Scientist: The target is an MPN domain-containing protein from unclassified Chloroflexota: MLKIPANIYAEMLAHLGQDYPDEGCGLLGGREGIVSRHFPTTNVEPVDKYIRYLIDPKEQLAAEEALDEEDLELVAIYHSHTHTPAYPSPTDVRTAYYPDSFYVLVSLTDPANPVIHAYKIHKADPWGATGEITEEDLVIE

The starting design is a 63-residue minibinder: DARREIRRDIKEIKRIERILQQVREAARDGSWEVYEDLIDFLEEELIKAMERLLEAMLEEEEE

This is the structural model for those sequences.
């Protein structure tokens, strides 16, 4: 189960809205599925940010280092879909390398009514192209 | 405390390797010029982390 504080969820939506209609992305830190840190990140995908995202590696490295120094974990990686449902794409699964983190999808197909879901992505080959997607419980408080 | 530093250095190396793999996988489908600069940055960070690990291991051996 993933718990996101309401103020952090509001920050996530504001960040994703600034990138709309391109995909936005970010990182959530905390412990035992409880989010306490938010790192909005830059989508640096050079091909088509409308349909793909890539978190700026410099920002991701810095965020993960900060979490480690604070004795926190990378609880979730989030991004938005601006024209498709909140469900991981084949590309999202292929590039999923954090089996212990939640993958959070926010669909802004209707920007006035965001839809959010949380998943775990498990791959038998950690570097493989396919895997198992499991929807996980999400609480926003 | 050399042992504590070694564990931290190993963790950092694993973090850099995972992020590097993310970028390499993205580069397979995209304009690799932009990815090339990011890959170079991460490869340089990896080399630095490996050098720190080696230094920490040599210091423990001296004890």
């Amino acid at each position: 189960m993933l718990k996101i504080p309401a103020n952090i969820y509001a920050e996530m939506l504001a960040h994703l809205g600034q990138d709309y209609p391109d995909e936005g992305c970010g990182l959530l830190g905390g412990r035992e599925g409880i989010v306490s840190r938010h790192f909005p990140t830059t989508n640096v995908e050079p091909v088509d940010k409308y349909i793909r995202y890539l978190i700026d590696p410099k920002e991701q490295l810095a965020a993960e280092e900060a979490l480690d120094e604070e004795d926190l974990e990378l609880v979730a990686i989030y991004h938005s879909h601006t024209h498709t449902p909140a469900y991981p794409s084949p590309t999202d699964v292929r590039t999923a390398y954090y089996p212990d983190s939640f993958y959070v999808l926010v669909s802004l197909t209707d920007p006035a009514n965001p839809v959010i879901h949380a998943y775990k992505i498990h791959k038998a080959d950690p570097w493989g192209a396919t895997g198992e997607i499991t929807e996980e419980d999400l609480v926003i408080e | 405390d050399a042992r504590r530093e070694i564990r931290r250095d190993i963790k950092e190396i694993k973090r850099i390797e995972r992020i590097l793999q993310q970028v390499r996988e993205a580069a397979r489908d995209g304009s690799w010029e932009v990815y090339e600069d990011l890959i170079d940055f991460l490869e340089e960070e990896l080399i630095k982390a490996m050098e720190r690990l080696l230094e920490a291991m040599l210091e423990e051996e001296e004890e």

How does it sit?

Colleague: Two binder helices contact the target. Along the first, K11 and R15 pair with target D68, I19 lies against P57, Q60 and L61, R18 against Y97 and Y98, and E25 and D29 pair with R94. The second runs past target E45, P46, L54, P57, K58 and L61. All structures and binding effects here are computed estimates that only experiments could confirm.

Scientist: Take E25K/D29G/F41W. Binder E25 and D29 form salt bridges with target R94, and F41 rests on K58 and L61.

Colleague: Predicted binding is essentially unchanged, so the parent, the best design so far, stays. Both bridges go, K25 moves onto target Y97 and W127, and W41 adds P57. New packing may offset the lost charge pairs.

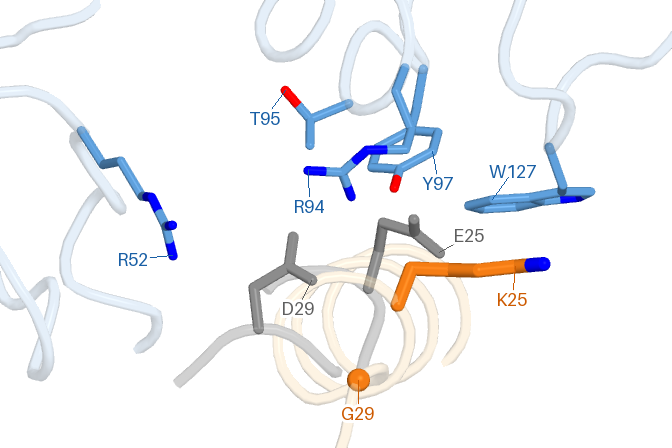
E25K and D29G near target R94, Y97 and W127, with old side chains gray, new ones orange and target residues blue. In every panel, a dashed line is a polar contact in that particular model; a bond that most other predictions lack is treated as absent in the text.

Scientist: What about R15I/F41K? R15 lies along target L61 and E64 and bridges to D68, while F41 covers K58 and L61.

Colleague: That comes out behind in the prediction. I15 keeps the packing but cannot pair with D68, and K41 has no lasting contact, perhaps repelled by target K58. Either loss could be responsible.

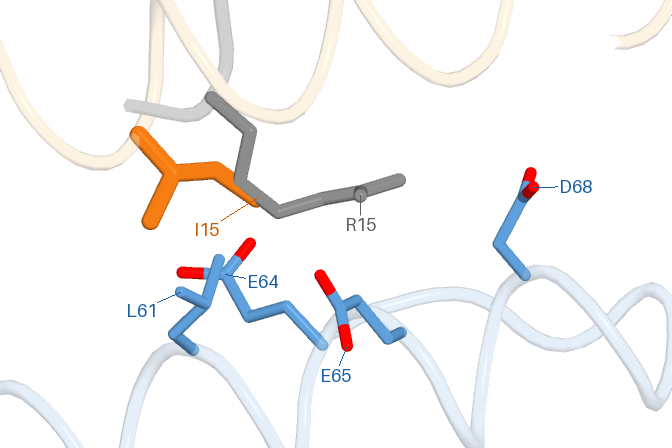
R15I beside target L61, E64 and D68.

Scientist: And R15K/E25P/F41W? Those are the residues facing target D68, R94 and K58, respectively.

Colleague: It is predicted to bind worse. K15 preserves the salt bridge and W41 sits on P57 and K58, but P25 touches only Y97. Proline lacks a backbone NH and strains a helix, which makes it the main suspect, though it isn't tested alone.

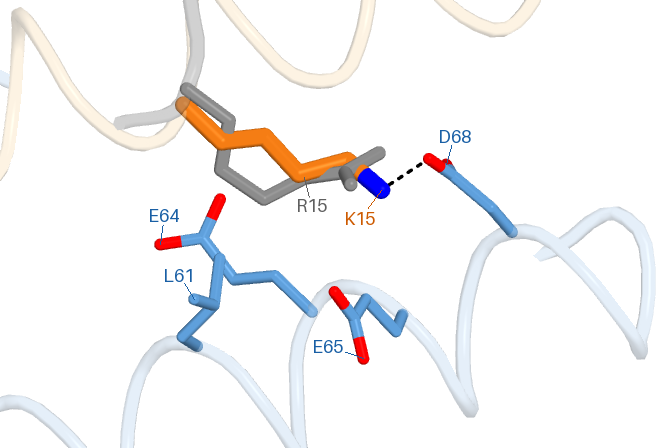
R15K beside target L61, E64 and D68.

Scientist: What does V23F do? The binder's valine only grazes target P57.

Colleague: It is predicted to stabilize the complex, and this design becomes the parent. F23 reaches target V44, L54 and P57, while binder Q22 gains L54 and T95. The ring probably fills a hydrophobic patch that valine is too short to cover.

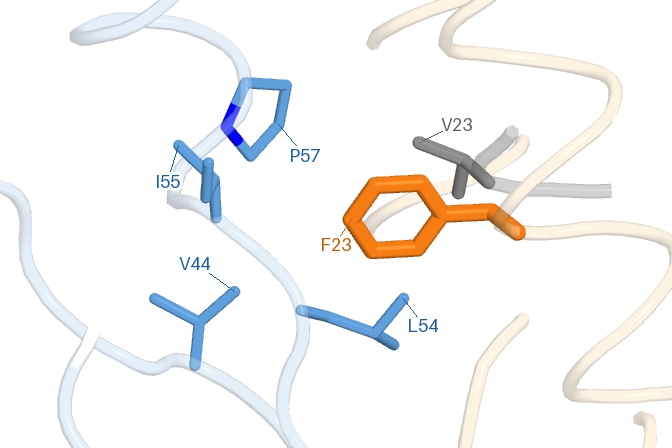
V23F among target V44, L54 and P57.

Scientist: Then F23G, at the ring now lying on V44, L54 and P57?

Colleague: The prediction puts it far behind. G23 holds no steady contact, Q22 leaves L54 and T95, and even binder R15 loses its bridge to D68. Glycine likely empties the patch and loosens the helix as well.

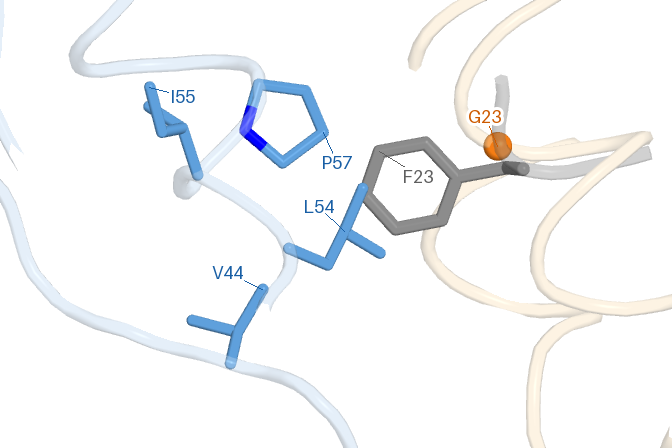
F23G among target V44, L54 and P57.

Scientist: How about R15M/F23I? In this parent R15 bridges to both E64 and D68 of the target, and F23 covers the V44 patch.

Colleague: Together they are predicted to impair binding severely. M15 lies against those acids with no charge to offer. I23 keeps L54 and P57 but misses V44, so hydrophobicity without reach may be insufficient, though the two effects can't be separated.

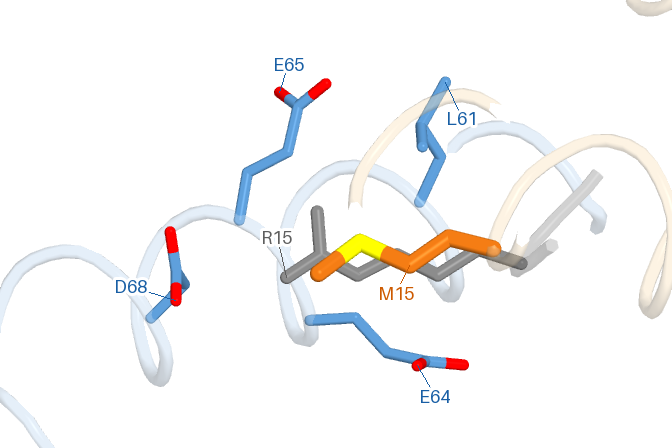
R15M beside target L61, E64 and D68.

Scientist: Consider E25K alone, at the glutamate paired with target R94.

Colleague: This is predicted to destabilize the complex greatly. K25 turns to W127, while binder R18 and Q21 lose Y97 and I19 loses P57. Reversing the charge near R94 may shift the helix. Yet the same change is tolerated alongside D29G/F41W in the starting design, and the contacts don't fully explain the difference.

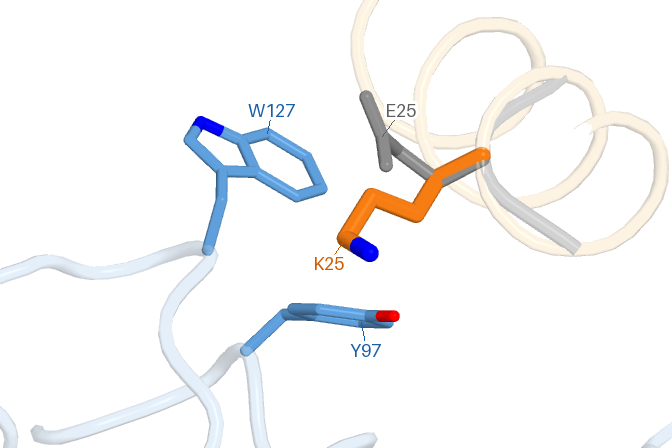
E25K near target Y97 and W127, with the old binder laid onto the new pose.

Scientist: What of R28K/F41W? R28 has no regular partner, and F41 now sits on target P57 and K58.

Colleague: It comes out level in the prediction, and the parent stays. K28 is likewise unengaged. The larger ring of W41 extends to L61, with no evident net benefit.

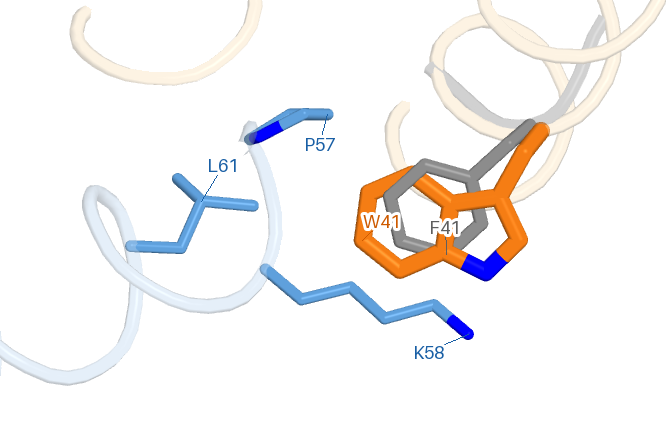
F41W against target P57, K58 and L61.

Scientist: And R18K/F41W? R18 lies on target Y97, Y98 and W127, and F41 on P57 and K58.

Colleague: This pair comes out ahead in the prediction, and both changes carry forward. K18 keeps the tyrosines and gives up W127, while W41 again reaches L61. Since F41W brings no gain with R28K, the slimmer lysine or the combination may matter, but the contacts don't show why.

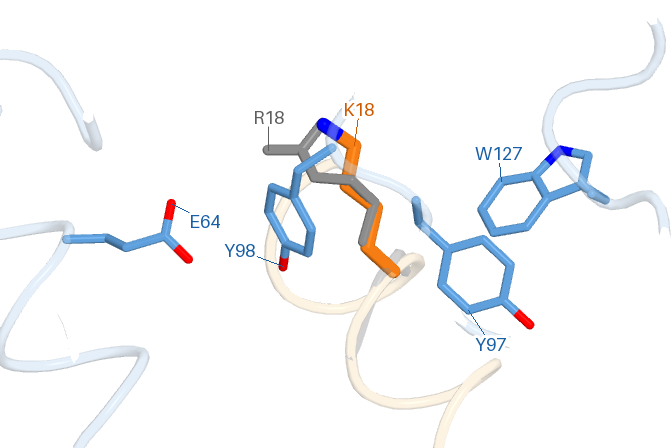
R18K beside target Y97, Y98 and W127.

Scientist: Take K18R/A26N/Y35Q. K18 rests on the target's tyrosines and A26 brushes L54. Y35 hydrogen-bonds to E45 and lies on P46, V47 and L54.

Colleague: Binding is predicted to be worse. Of the tyrosines R18 holds only Y98, N26 makes glancing contacts, and Q35 retains just P46. Losing a ring that both packs and hydrogen-bonds is a plausible cause, though the other changes may contribute.

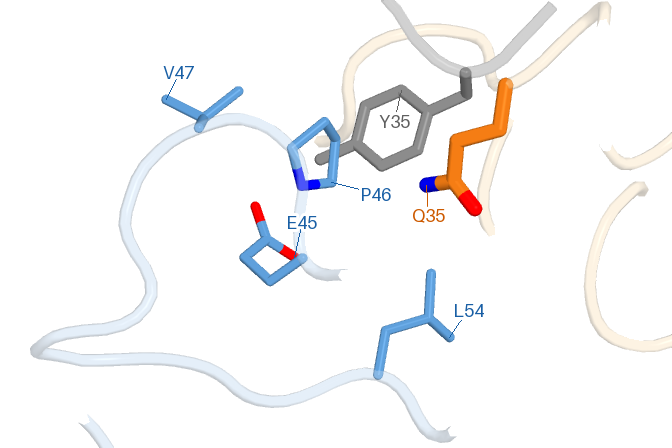
Y35Q near target E45, P46, V47 and L54.

Scientist: What about E12K/I19V/V34A? E12 has no steady partner, I19 touches target P57, Q60 and L61, and V34 touches P46.

Colleague: The prediction hardly moves, so none is kept. K12 skims E65, V19 loses L61, and A34 still meets P46. Binder R15 loses its salt bridges, but K18 and Q22 gain hydrogen bonds at the target's tyrosines and D29 pairs with R94, which may compensate.

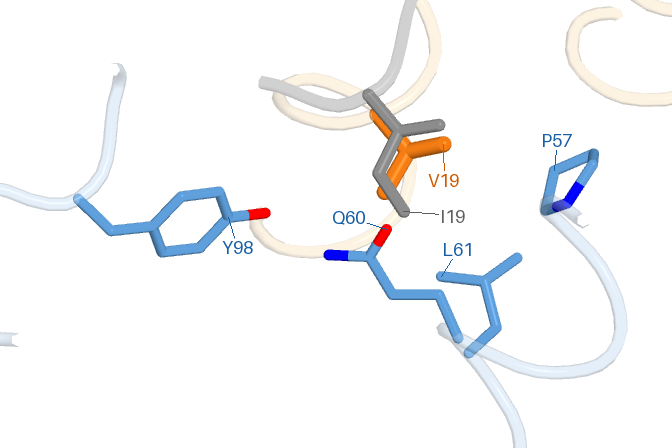
I19V beside target P57, Q60 and L61.

Scientist: And E5Q, at a binder residue with no lasting target contact?

Colleague: It makes no appreciable difference to predicted binding, and the parent stays. Q5 is also clear of the target, so its charge probably matters little.

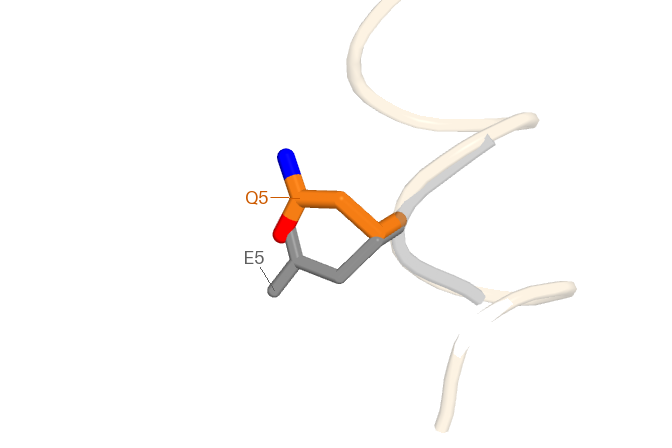
E5Q, with no target residue close enough to be drawn.

Scientist: How does K11G/Q22F fare? K11 pairs with target D68, and Q22 lies on L54, T95 and Y97.

Colleague: It is predicted to bind much worse. G11 gives up the salt bridge. F22 keeps the glutamine's partners and adds Y53, while binder Y35 slips off V47. The lost charge pair, a floppier helix or crowding by the ring could each outweigh the added packing.

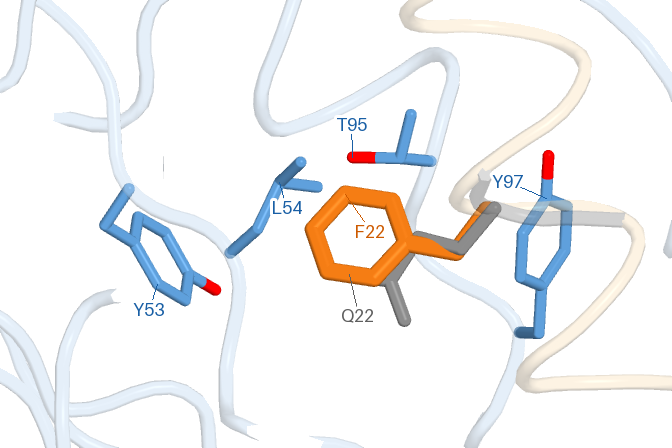
Q22F among target Y53, L54, T95 and Y97.

Scientist: Consider Q21H/Y35I/L42F. Q21 touches target Y97 and W127, Y35 engages the E45 loop, and L42 rests on P57.

Colleague: That design falls far behind in the prediction, with no reliable placement on the target and so no new contacts to read. Isoleucine cannot supply the tyrosine's hydrogen bond, and phenylalanine might crowd P57, but these are guesses.

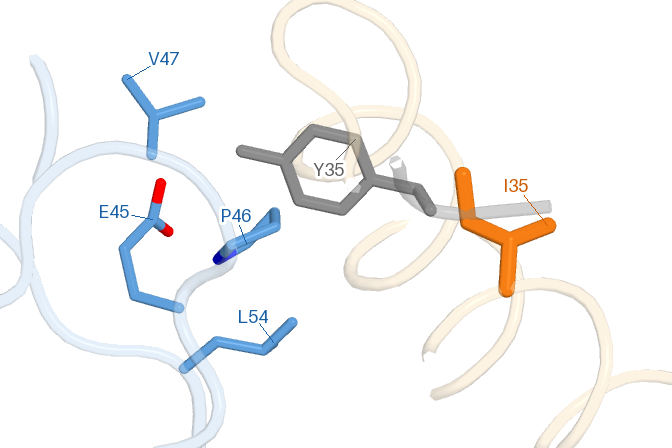
Y35I near target E45, P46, V47 and L54.

Scientist: What about E12D/F23D/L42K? E12 is unengaged, F23 covers target V44, L54 and P57, and L42 also meets P57.

Colleague: The set is predicted to destabilize the complex severely, and again the binder's position is uncertain. Charges at 23 and 42 would be costly to bury against a nonpolar surface, which seems the likeliest explanation.

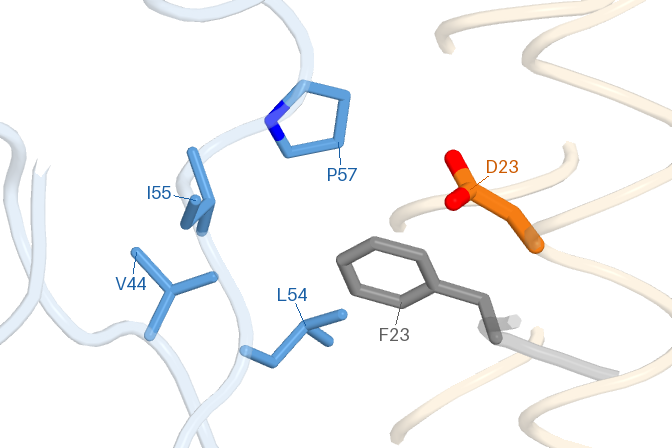
F23D among target V44, L54 and P57.

Scientist: And R15Y/K18A? R15 bridges to target E64 and D68, and K18 lies on Y97 and Y98.

Colleague: They are predicted to impair binding greatly. Y15 lies against E64, L74 and Y98 without a salt bridge, and A18 still touches both tyrosines, though with a much smaller side chain. Removing positive charge near the target's acids probably hurts, as may the lost bulk at 18.

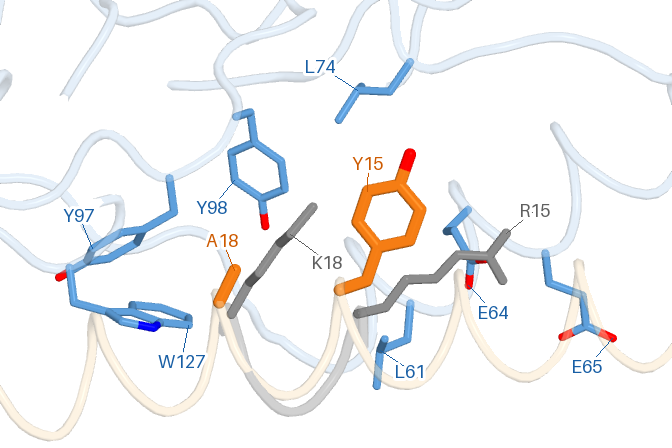
R15Y and K18A near target E64, L74, Y97 and Y98.

Scientist: Take K11R/Q22I/L38H. K11 pairs with target D68, Q22 touches L54, T95 and Y97, and L38 touches P57.

Colleague: This is predicted to improve binding and becomes the parent. R11 keeps the bridge, I22 settles on Y97, Y98 and W127, and H38 adds V44. Binder K18 also gains a hydrogen bond to the Y97 backbone. A nonpolar side chain plausibly suits that aromatic cluster, but no single change can take the credit.

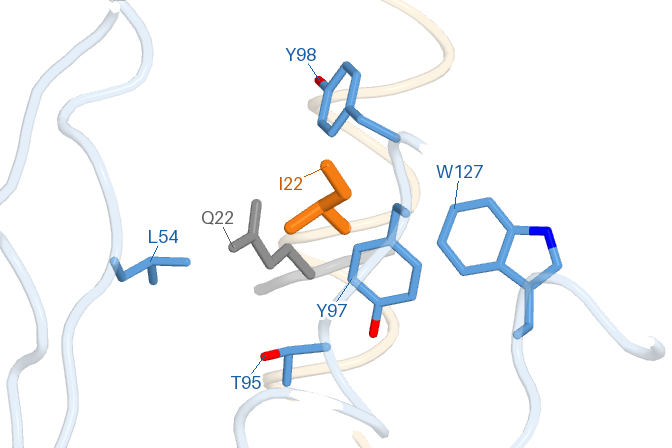
Q22I near target L54, T95, Y97, Y98 and W127.

Scientist: What of R15K/Q21R? R15 now lies on target E64 and bridges to D68, and Q21 touches W127.

Colleague: Predicted binding stays about the same, and so does the parent. Both new residues keep the old contacts. Lysine seems able to stand in at 15, which suggests the earlier R15K/E25P/F41W setback arises elsewhere.

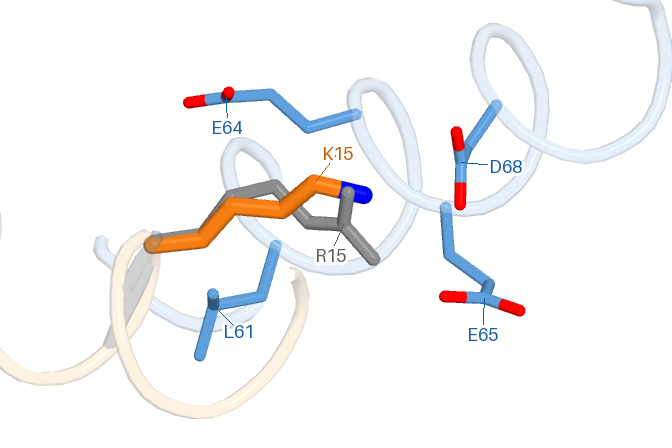
R15K beside target E64 and D68.

Scientist: And Q21R/D29G/V34L? Q21 rests on target W127, D29 is only just in reach of R94, and V34 meets P46.

Colleague: That design comes out ahead in the prediction and replaces the parent. R21 stays on W127, G29 has no stable contact, and L34 stays on P46. Leucine may cover the proline better and favors a helix more than valine does, but the partners are unchanged and the cause isn't isolated.

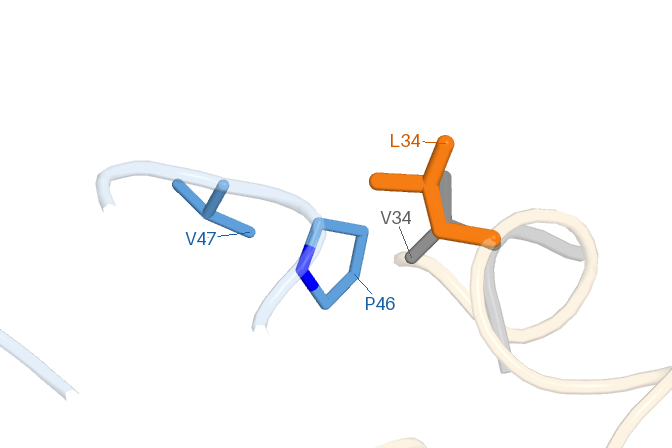
V34L beside target P46 and V47.

Scientist: Which design is best overall?

Colleague: That last one, carrying K11R/R18K/Q21R/Q22I/V23F/D29G/V34L/L38H/F41W. It is predicted to bind far better than the start, with a confidently modelled interface.

Its sequence is: DARREIRRDIREIKRIEKILRIFREAARGGSWELYEDHIDWLEEELIKAMERLLEAMLEEEEE

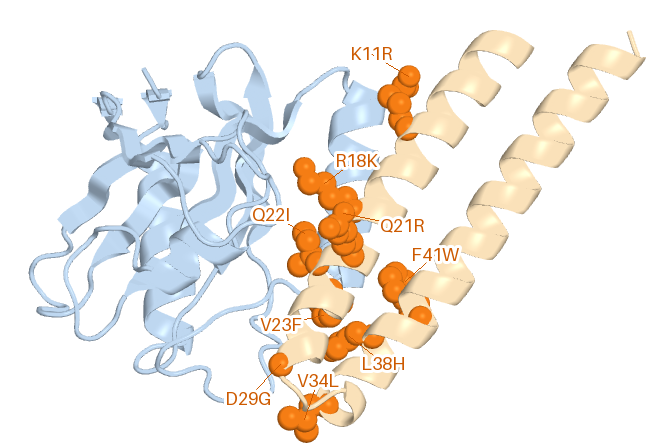
The final complex, with the target pale blue, the binder pale orange and side chains that differ from the start as orange spheres.

Scientist: So what does this target want from a binder?

Colleague: The predictions favor a large hydrophobic ring at binder position 23, covering target V44, L54 and P57. That is the best-supported lesson, since single changes test it in both directions. Around it, I19, H38, W41 and L42 all pack against P57, with I19 and W41 also reaching L61.

They also favor positive side chains at 11 and 15 facing target D68, and tyrosine at 35 to hydrogen-bond with E45 and lie on P46, beside L34. The target's Y97, Y98 and W127 are best met by lysine at 18 and isoleucine at 22, with R21 on W127. These preferences come from combined changes and are less certain.

The predictions argue against shrinking 23, putting charges at 23, 41 or 42, removing the positive charge at 11 or 15, and placing proline within the first helix. Glutamate is the safer choice at 25, even though the best design no longer pairs it with R94.